A phenylalanine on one of the target's strands offers a binder a flat, greasy ring to lean against, with other hydrophobic side chains and a run of acidic residues nearby. The target was a MoaD/ThiS family protein from Gammaproteobacteria, and the starting design was a minibinder of 90 residues. All structures and binding effects described here were predicted by computation, and none was measured.

Target sequence: MPKVKITSNLHRFFPILADDNLNLAGQSVSEVIQNIEKLAPGFTNYIMDERGAVRRHVVICIDEEFIVDRKNLSDKITEANTLYVFQALTGG

Starting binder: MKKVRVRKKVVRLKSPSEMFEVIKEFLKEAGLEKYLPELKRALETDEPYRAAVVDAYDDGIDISIYVALMKKPDGYLLVMRVVEEEEEEQ

Co-folded model of the target and the binder:
Amino acid sequence: MPKVKITSNLHRFFPILADDNLNLAGQSVSEVIQNIEKLAPGFTNYIMDERGAVRRHVVICIDEEFIVDRKNLSDKITEANTLYVFQALTGG
Amino acid sequence: MKKVRVRKKVVRLKSPSEMFEVIKEFLKEAGLEKYLPELKRALETDEPYRAAVVDAYDDGIDISIYVALMKKPDGYLLVMRVVEEEEEEQ
């Protein structure tokens, strides 16, 4: 199962996600996120819009790469990968 | 027709304090150094995992700047991406 790292500013709302050894099943970003949602109900409301796309202030990385498909979340994940979900401050 | 340009860079750092010179150089190469102060404000925290996003619209171009800093066993990883999108008028 891929490792999952969630930005600490979401830990206030979802304390279960503060585990440094969090691993969740999934072969795509979408699948892993749905399994995060099962573990922490309401998580996707913070990171996705009504269309299921990643919100603009949310940054998702697989290891050292920003994901490509922010609309359908189809980027593939392996057991060797780490998925990072950041809630970033926006400017502009 | 939509025109998209992507620039990205990954740099290993010994400490978070090194990141702003690296970000500056990356932005300079893209002609986006003016957004450095905004990124700096968002990234000046004590968090081992930090990210910032700057969205801008300049001269018909949608600009998105992504920066993430990730703690690693032997240091830090700085990941940067710029996406520029220009749409043709209909």

That phenylalanine was the target's F86. The starting binder laid its strands across it and the target's V59, C61, F66 and Y84, with charged contacts at R56 and E65. Each trial made replacements in the incumbent, the best design up to that point, and was compared with it.

## Trial 1: K8Y/A51Y

The binder's K8, on its first strand, formed a salt bridge with the target's E65, while A51, on the second, sat against the target's V59 and F86. With tyrosine at both positions, the design was a much poorer predicted binder, and no reliable complex emerged. A ring may not have fitted where a methyl group had been, though losing the lysine's charge could also have mattered.

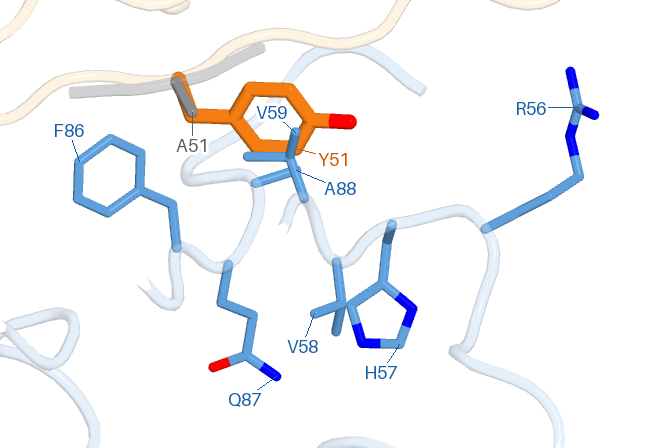
A51Y near the target's V59, F86 and A88, with the old side chain gray, the new one orange and target residues blue. Here and below, any dashes link polar atoms that lie close in one sampled model; only those that persist from model to model count as bonds in the text.

## Trial 2: M70F

M70, on the binder's third strand, touched the target's C61, Y84 and F86. This single replacement gave a better predicted binder, which became the incumbent. The phenylalanine kept those partners and also reached the target's E64, which gained a salt bridge from the binder's K72. A broad, rigid ring probably filled this partly aromatic patch better than flexible methionine.

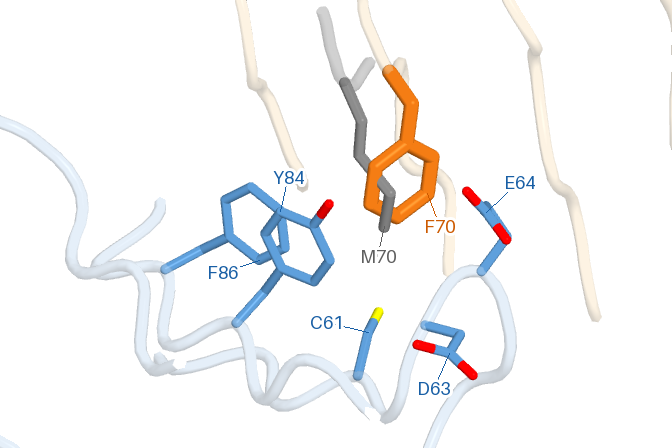
M70F among the target's C61, E64, Y84 and F86.

## Trial 3: A42Q/A51K

A42, on the binder's second helix, only grazed the target's L89, and A51 still rested on the target's V59 and F86. The variant was a far poorer predicted binder and could not be placed with confidence. Lysine would have pushed a long, charged chain into a snug hydrophobic spot, a plausible cause, although the glutamine was not tested separately.

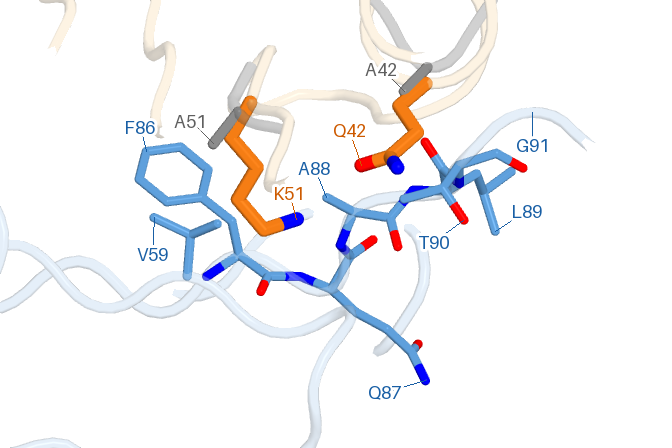
A51K and A42Q laid onto the earlier design's pose, near the target's V59, F86 and L89.

## Trial 4: Y49N/V79A

The binder's loop residue Y49 lay against the target's Y84 and F86, and V79, on the fourth strand, met the target's F66. Shrinking both produced a better predicted binder, and both replacements were carried forward. N49 touched F86 but no longer Y84, while A79 still met F66. The contacts did not explain the gain, though less crowding around the binder's F70 is one possibility.

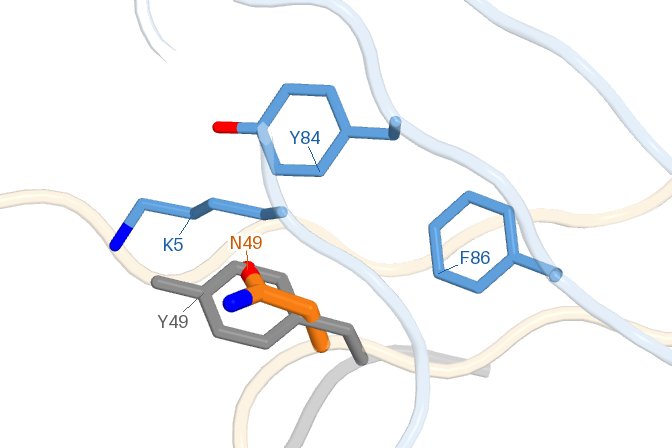
Y49N beside the target's Y84 and F86.

## Trial 5: A52L/Y66L

The binder's A52 brushed the target's V59 and A88, and Y66, on the third strand, lay against the target's F66 and R70. Two leucines made a poorer predicted binder. L52 remained marginal, L66 lost R70, and the binder's R81 lost a hydrogen bond to the backbone of the target's F66. An aromatic face can support an arginine in a way leucine cannot, which may account for part of the decline.

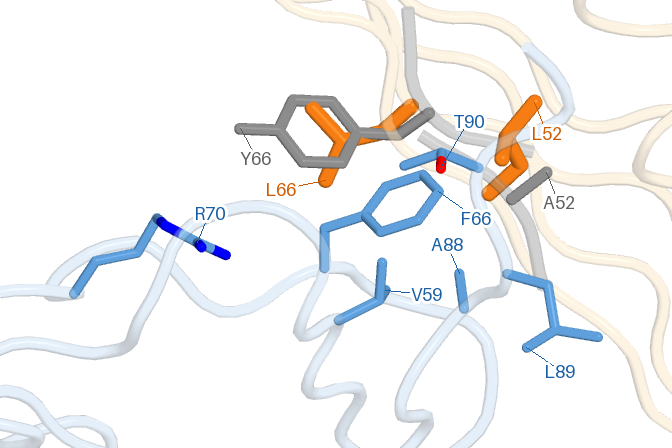
Y66L and A52L with the target's V59, F66, R70 and A88.

## Trial 6: D55I/F70K

D55, on the binder's second strand, had a salt bridge with the target's R56, while F70 covered the target's C61, D63, E64, Y84 and F86. The result was a poorer predicted binder. I55 still touched R56, whose salt bridge passed to the binder's D62. K70 hydrogen-bonded to the backbone of D63 and E64 but left C61 and F86, and the binder's K72 lost E64. The new polar contacts apparently did not repay the lost hydrophobic cover.

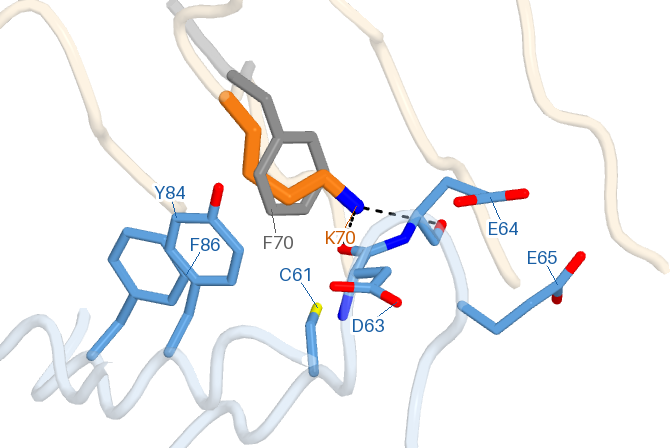
F70K near the target's C61, D63, E64, Y84 and F86.

## Trial 7: Y66F

This replacement removed only the hydroxyl from the binder's Y66, the neighbor of the target's F66 and R70. The design was about as good a predicted binder as the incumbent, which stayed in place. The new ring kept both partners, suggesting that the hydroxyl contributed little.

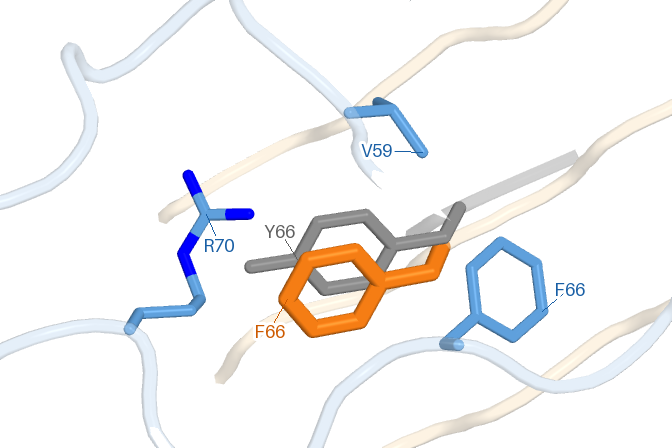
Y66F against the target's F66 and R70.

## Trial 8: A52F/K72E

The binder's A52 was barely in reach of the target's V59 and A88, whereas K72, on the third strand, was salt-bridged to the target's E64. Together the replacements yielded a poorer predicted binder. F52 found the target's H57 and A88, but E72 put a negative charge beside E64. Turning attraction into repulsion probably outweighed anything the ring added.

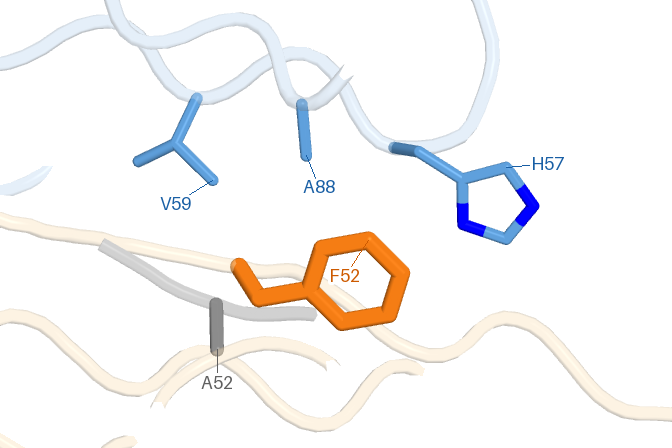
A52F near the target's H57, V59 and A88.

## Trial 9: V53I/R81M

The binder's V53 touched the target's V59, and R81, on the fourth strand, lay along the target's F66 and hydrogen-bonded to its backbone. The variant was neither a better nor a poorer predicted binder and was not kept. I53 and M81 retained the nonpolar contacts. The hydrogen bond was gone and seemed dispensable, although a salt bridge from the binder's K8 to the target's E65 may have compensated.

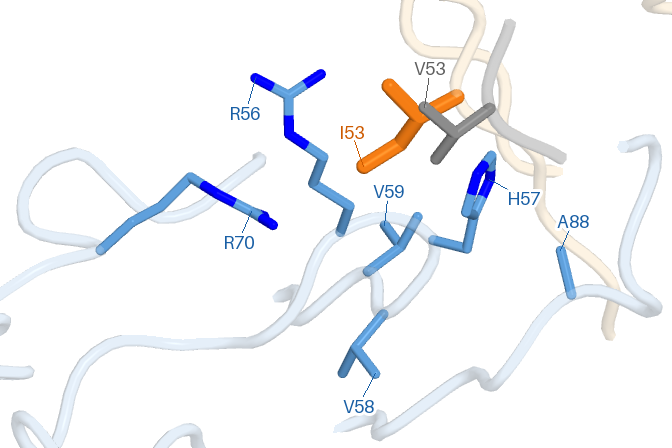
V53I with the target's H57 and V59.

## Trial 10: N49Y/F70M

These replacements restored two starting residues: the binder's N49 had touched the target's F86, and F70 had spanned the patch from C61 to F86. Going back gave a poorer predicted binder. Y49 regained the target's Y84, but M70 reached only Y84 and F86, and the binder's K72 lost its salt bridge to the target's E64. Given trial 2, removing the phenylalanine was a likely contributor.

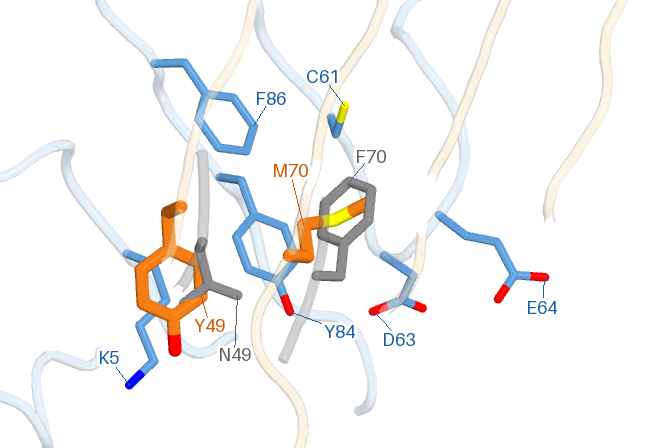
F70M and N49Y near the target's C61, E64, Y84 and F86.

## Trial 11: R50D/L77Q

R50, on the binder's second strand, skimmed the target's F86, and L77, on the fourth, leaned on the target's E64. A much poorer predicted binder resulted. Both new residues kept the same partners, while the binder's V53 lost the target's V59. Such modest changes did not explain the size of the drop. Aspartate suits strands poorly and glutamine is more polar than leucine, so the binder's own sheet may have suffered.

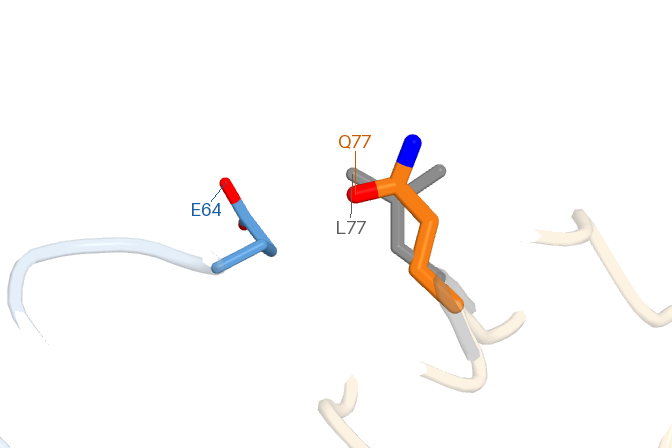
L77Q beside the target's E64.

## Trial 12: D55Y/R81F

The binder's D55 paired with the charge of the target's R56, and R81 met the target's F66 through both side-chain contact and a hydrogen bond. With aromatics at both positions, the design was a comparable predicted binder, and the incumbent remained. Y55 lay against R56 and hydrogen-bonded to its backbone, while F81 stayed on F66. Neither original charge appeared essential.

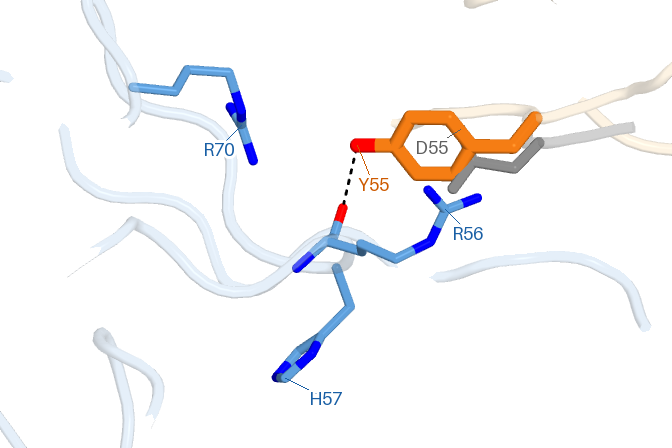
D55Y near the target's R56 and H57.

## Trial 13: A42G/D55N

The binder's A42 made only glancing contact with the target's L89, and D55 held its salt bridge to the target's R56. This pair made a better predicted binder and joined the incumbent. G42 remained peripheral, while N55 stayed against R56 and traded the salt bridge for a hydrogen bond to its backbone. A neutral amide may suit that approach to the backbone, but Y55 had bonded similarly without a gain, and the glycine's share was unknown.

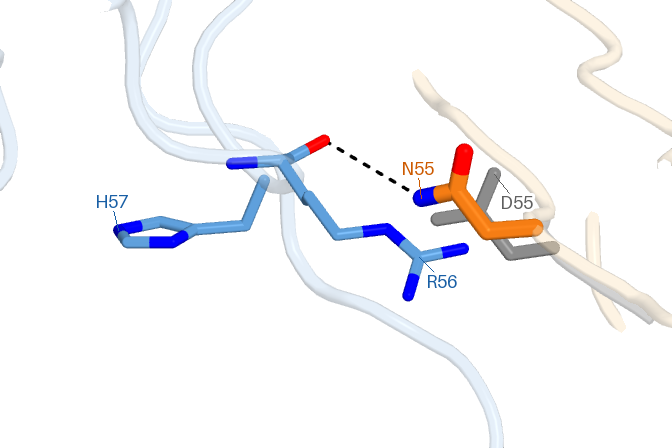
D55N next to the target's R56 and H57.

## Trial 14: K14E

K14 sat in a binder loop with no lasting contact with the target. Reversing its charge left an equivalent predicted binder, and the replacement was not retained. E14 made no steady contact either, so the charge was probably too remote to matter.

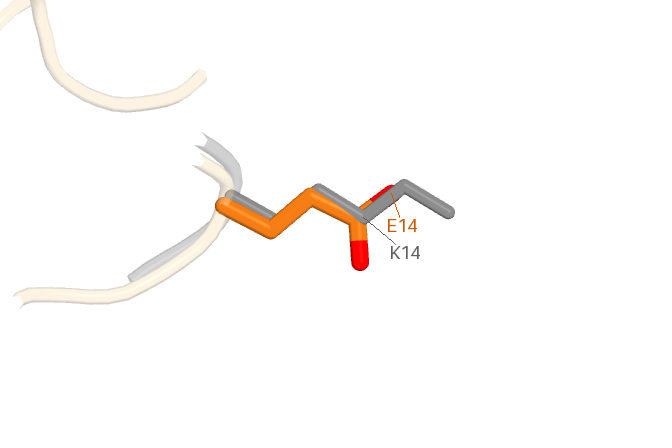
K14E, with no target residue close enough to be drawn.

## Trial 15: S15E

The binder's S15, next along the same loop, also lay clear of the target. The variant was much the same as a predicted binder, so the incumbent stood. Glutamate found no partner, consistent with a loop outside the interface.

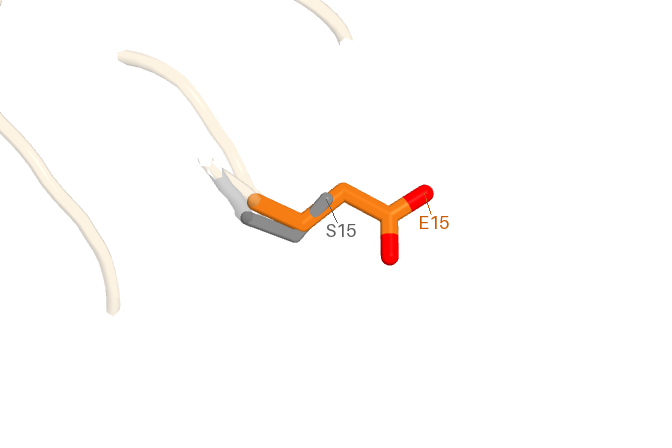
S15E, with no target residue near enough to show.

## Trial 16: Y66I/A79F

The binder's Y66 and A79 both met the target's F66, with Y66 also touching the target's R70. The design was a far poorer predicted binder. Its pose shifted: I66 moved onto the target's V59 and F86, F79 onto C61, Y84 and F86, and the binder's N49 and A51 lost their contacts there. Removing one ring and adding another probably spoiled the fit around the target's F66.

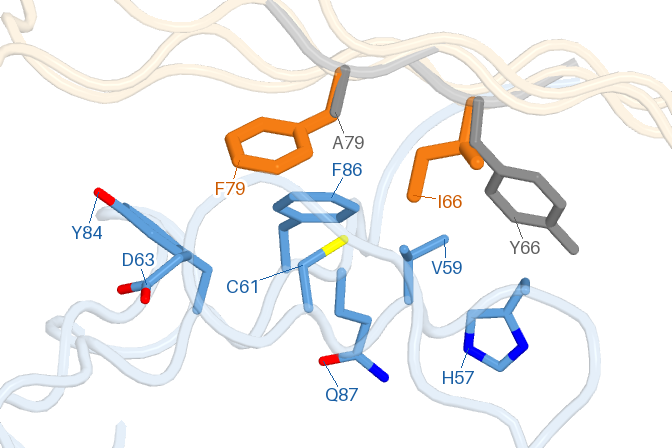
Y66I and A79F, with the old binder laid onto the new pose, near the target's V59, C61, Y84 and F86.

## Trial 17: N49Y/F70M

The replacements of trial 10 were now made in the incumbent carrying G42 and N55. Beforehand, the binder's N49 touched the target's F86, and F70 covered C61, E64, Y84 and F86. This time the outcome was a much poorer predicted binder. M70 again fell short of C61 and E64. The binder's V53 also lost the target's H57 and V59, and N55 lost its hydrogen bond, suggesting that the disturbance spread across the interface.

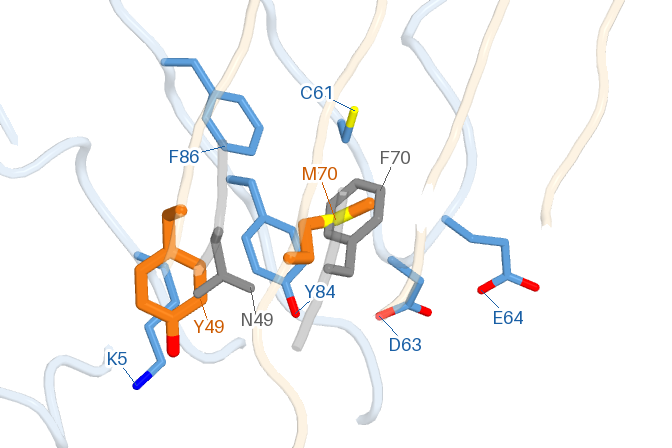
F70M and N49Y with the target's C61, E64, Y84 and F86.

## Trial 18: A51R/A68Y

Two of the binder's strand alanines were replaced, A51 facing the target's V59 and F86, and A68 facing the target's F66. Enlarging them gave a far poorer predicted binder, with no dependable pose. Every large residue tried at position 51 had now met this fate, although always alongside another replacement. The simplest reading was that small side chains let the two surfaces approach closely.

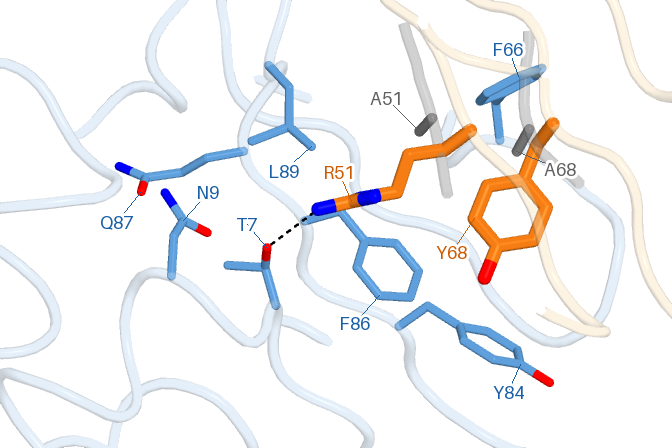
A51R and A68Y near the target's F66, Y84 and F86.

## Trial 19: V10D/F70Y

V10, on the binder's first strand, lightly touched the target's E64, and F70 occupied the patch around the target's C61 and F86. The variant was a much poorer predicted binder. D10 had no steady contact, while Y70 hydrogen-bonded to the backbone of the target's D63 and kept E64 and Y84, but lost C61 and F86. The hydroxyl may have drawn the ring off its hydrophobic seat, and an aspartate near the acidic loop could have added to the cost.

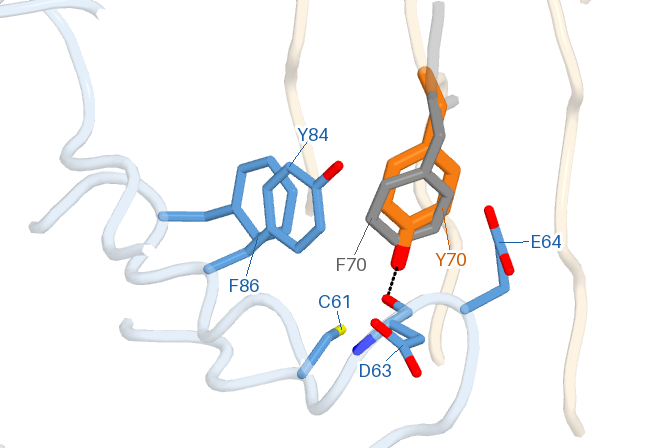
F70Y among the target's C61, D63, E64, Y84 and F86.

## What the target favored

The best design was the incumbent from trial 13, carrying A42G/Y49N/D55N/M70F/V79A. It was a far better predicted binder than the start, with a confidently modelled interface.

Final binder: MKKVRVRKKVVRLKSPSEMFEVIKEFLKEAGLEKYLPELKRGLETDEPNRAAVVNAYDDGIDISIYVALFKKPDGYLLAMRVVEEEEEEQ

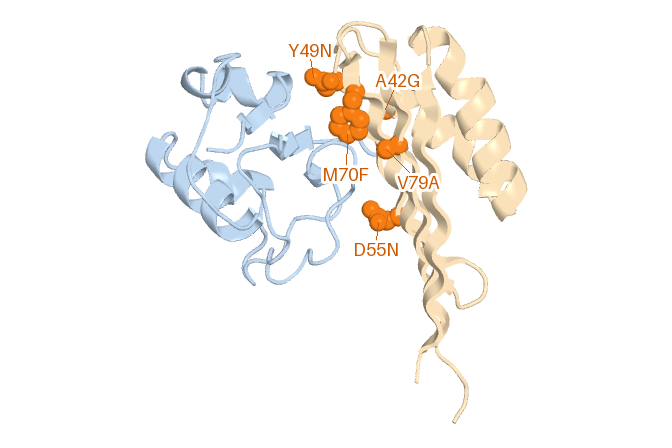
The whole final complex, with the target pale blue, the binder pale orange and side chains that differ from the start as orange spheres.

The predictions favored phenylalanine at binder position 70, covering the target's C61, E64, Y84 and F86. This was the only gain traced to a single replacement. Other evidence came mostly from pairs and was less certain: small residues at binder positions 51, 68 and 79 against the target's V59, F86 and F66, and an aromatic ring at binder position 66, with or without a hydroxyl, against the target's F66 and R70.

Around that center, the predictions favored asparagine at binder positions 49 and 55, beside the target's F86 and R56 respectively, and lysine at 72 and leucine at 77 near the target's E64. Binder position 53 accepted valine or isoleucine against the target's V59, position 81 accepted several long or aromatic side chains, and positions 14 and 15 tolerated glutamate. The features to avoid, by these predictions, were bulk at the close-fitting alanines, polar groups at position 70, and negative charge facing the target's E64.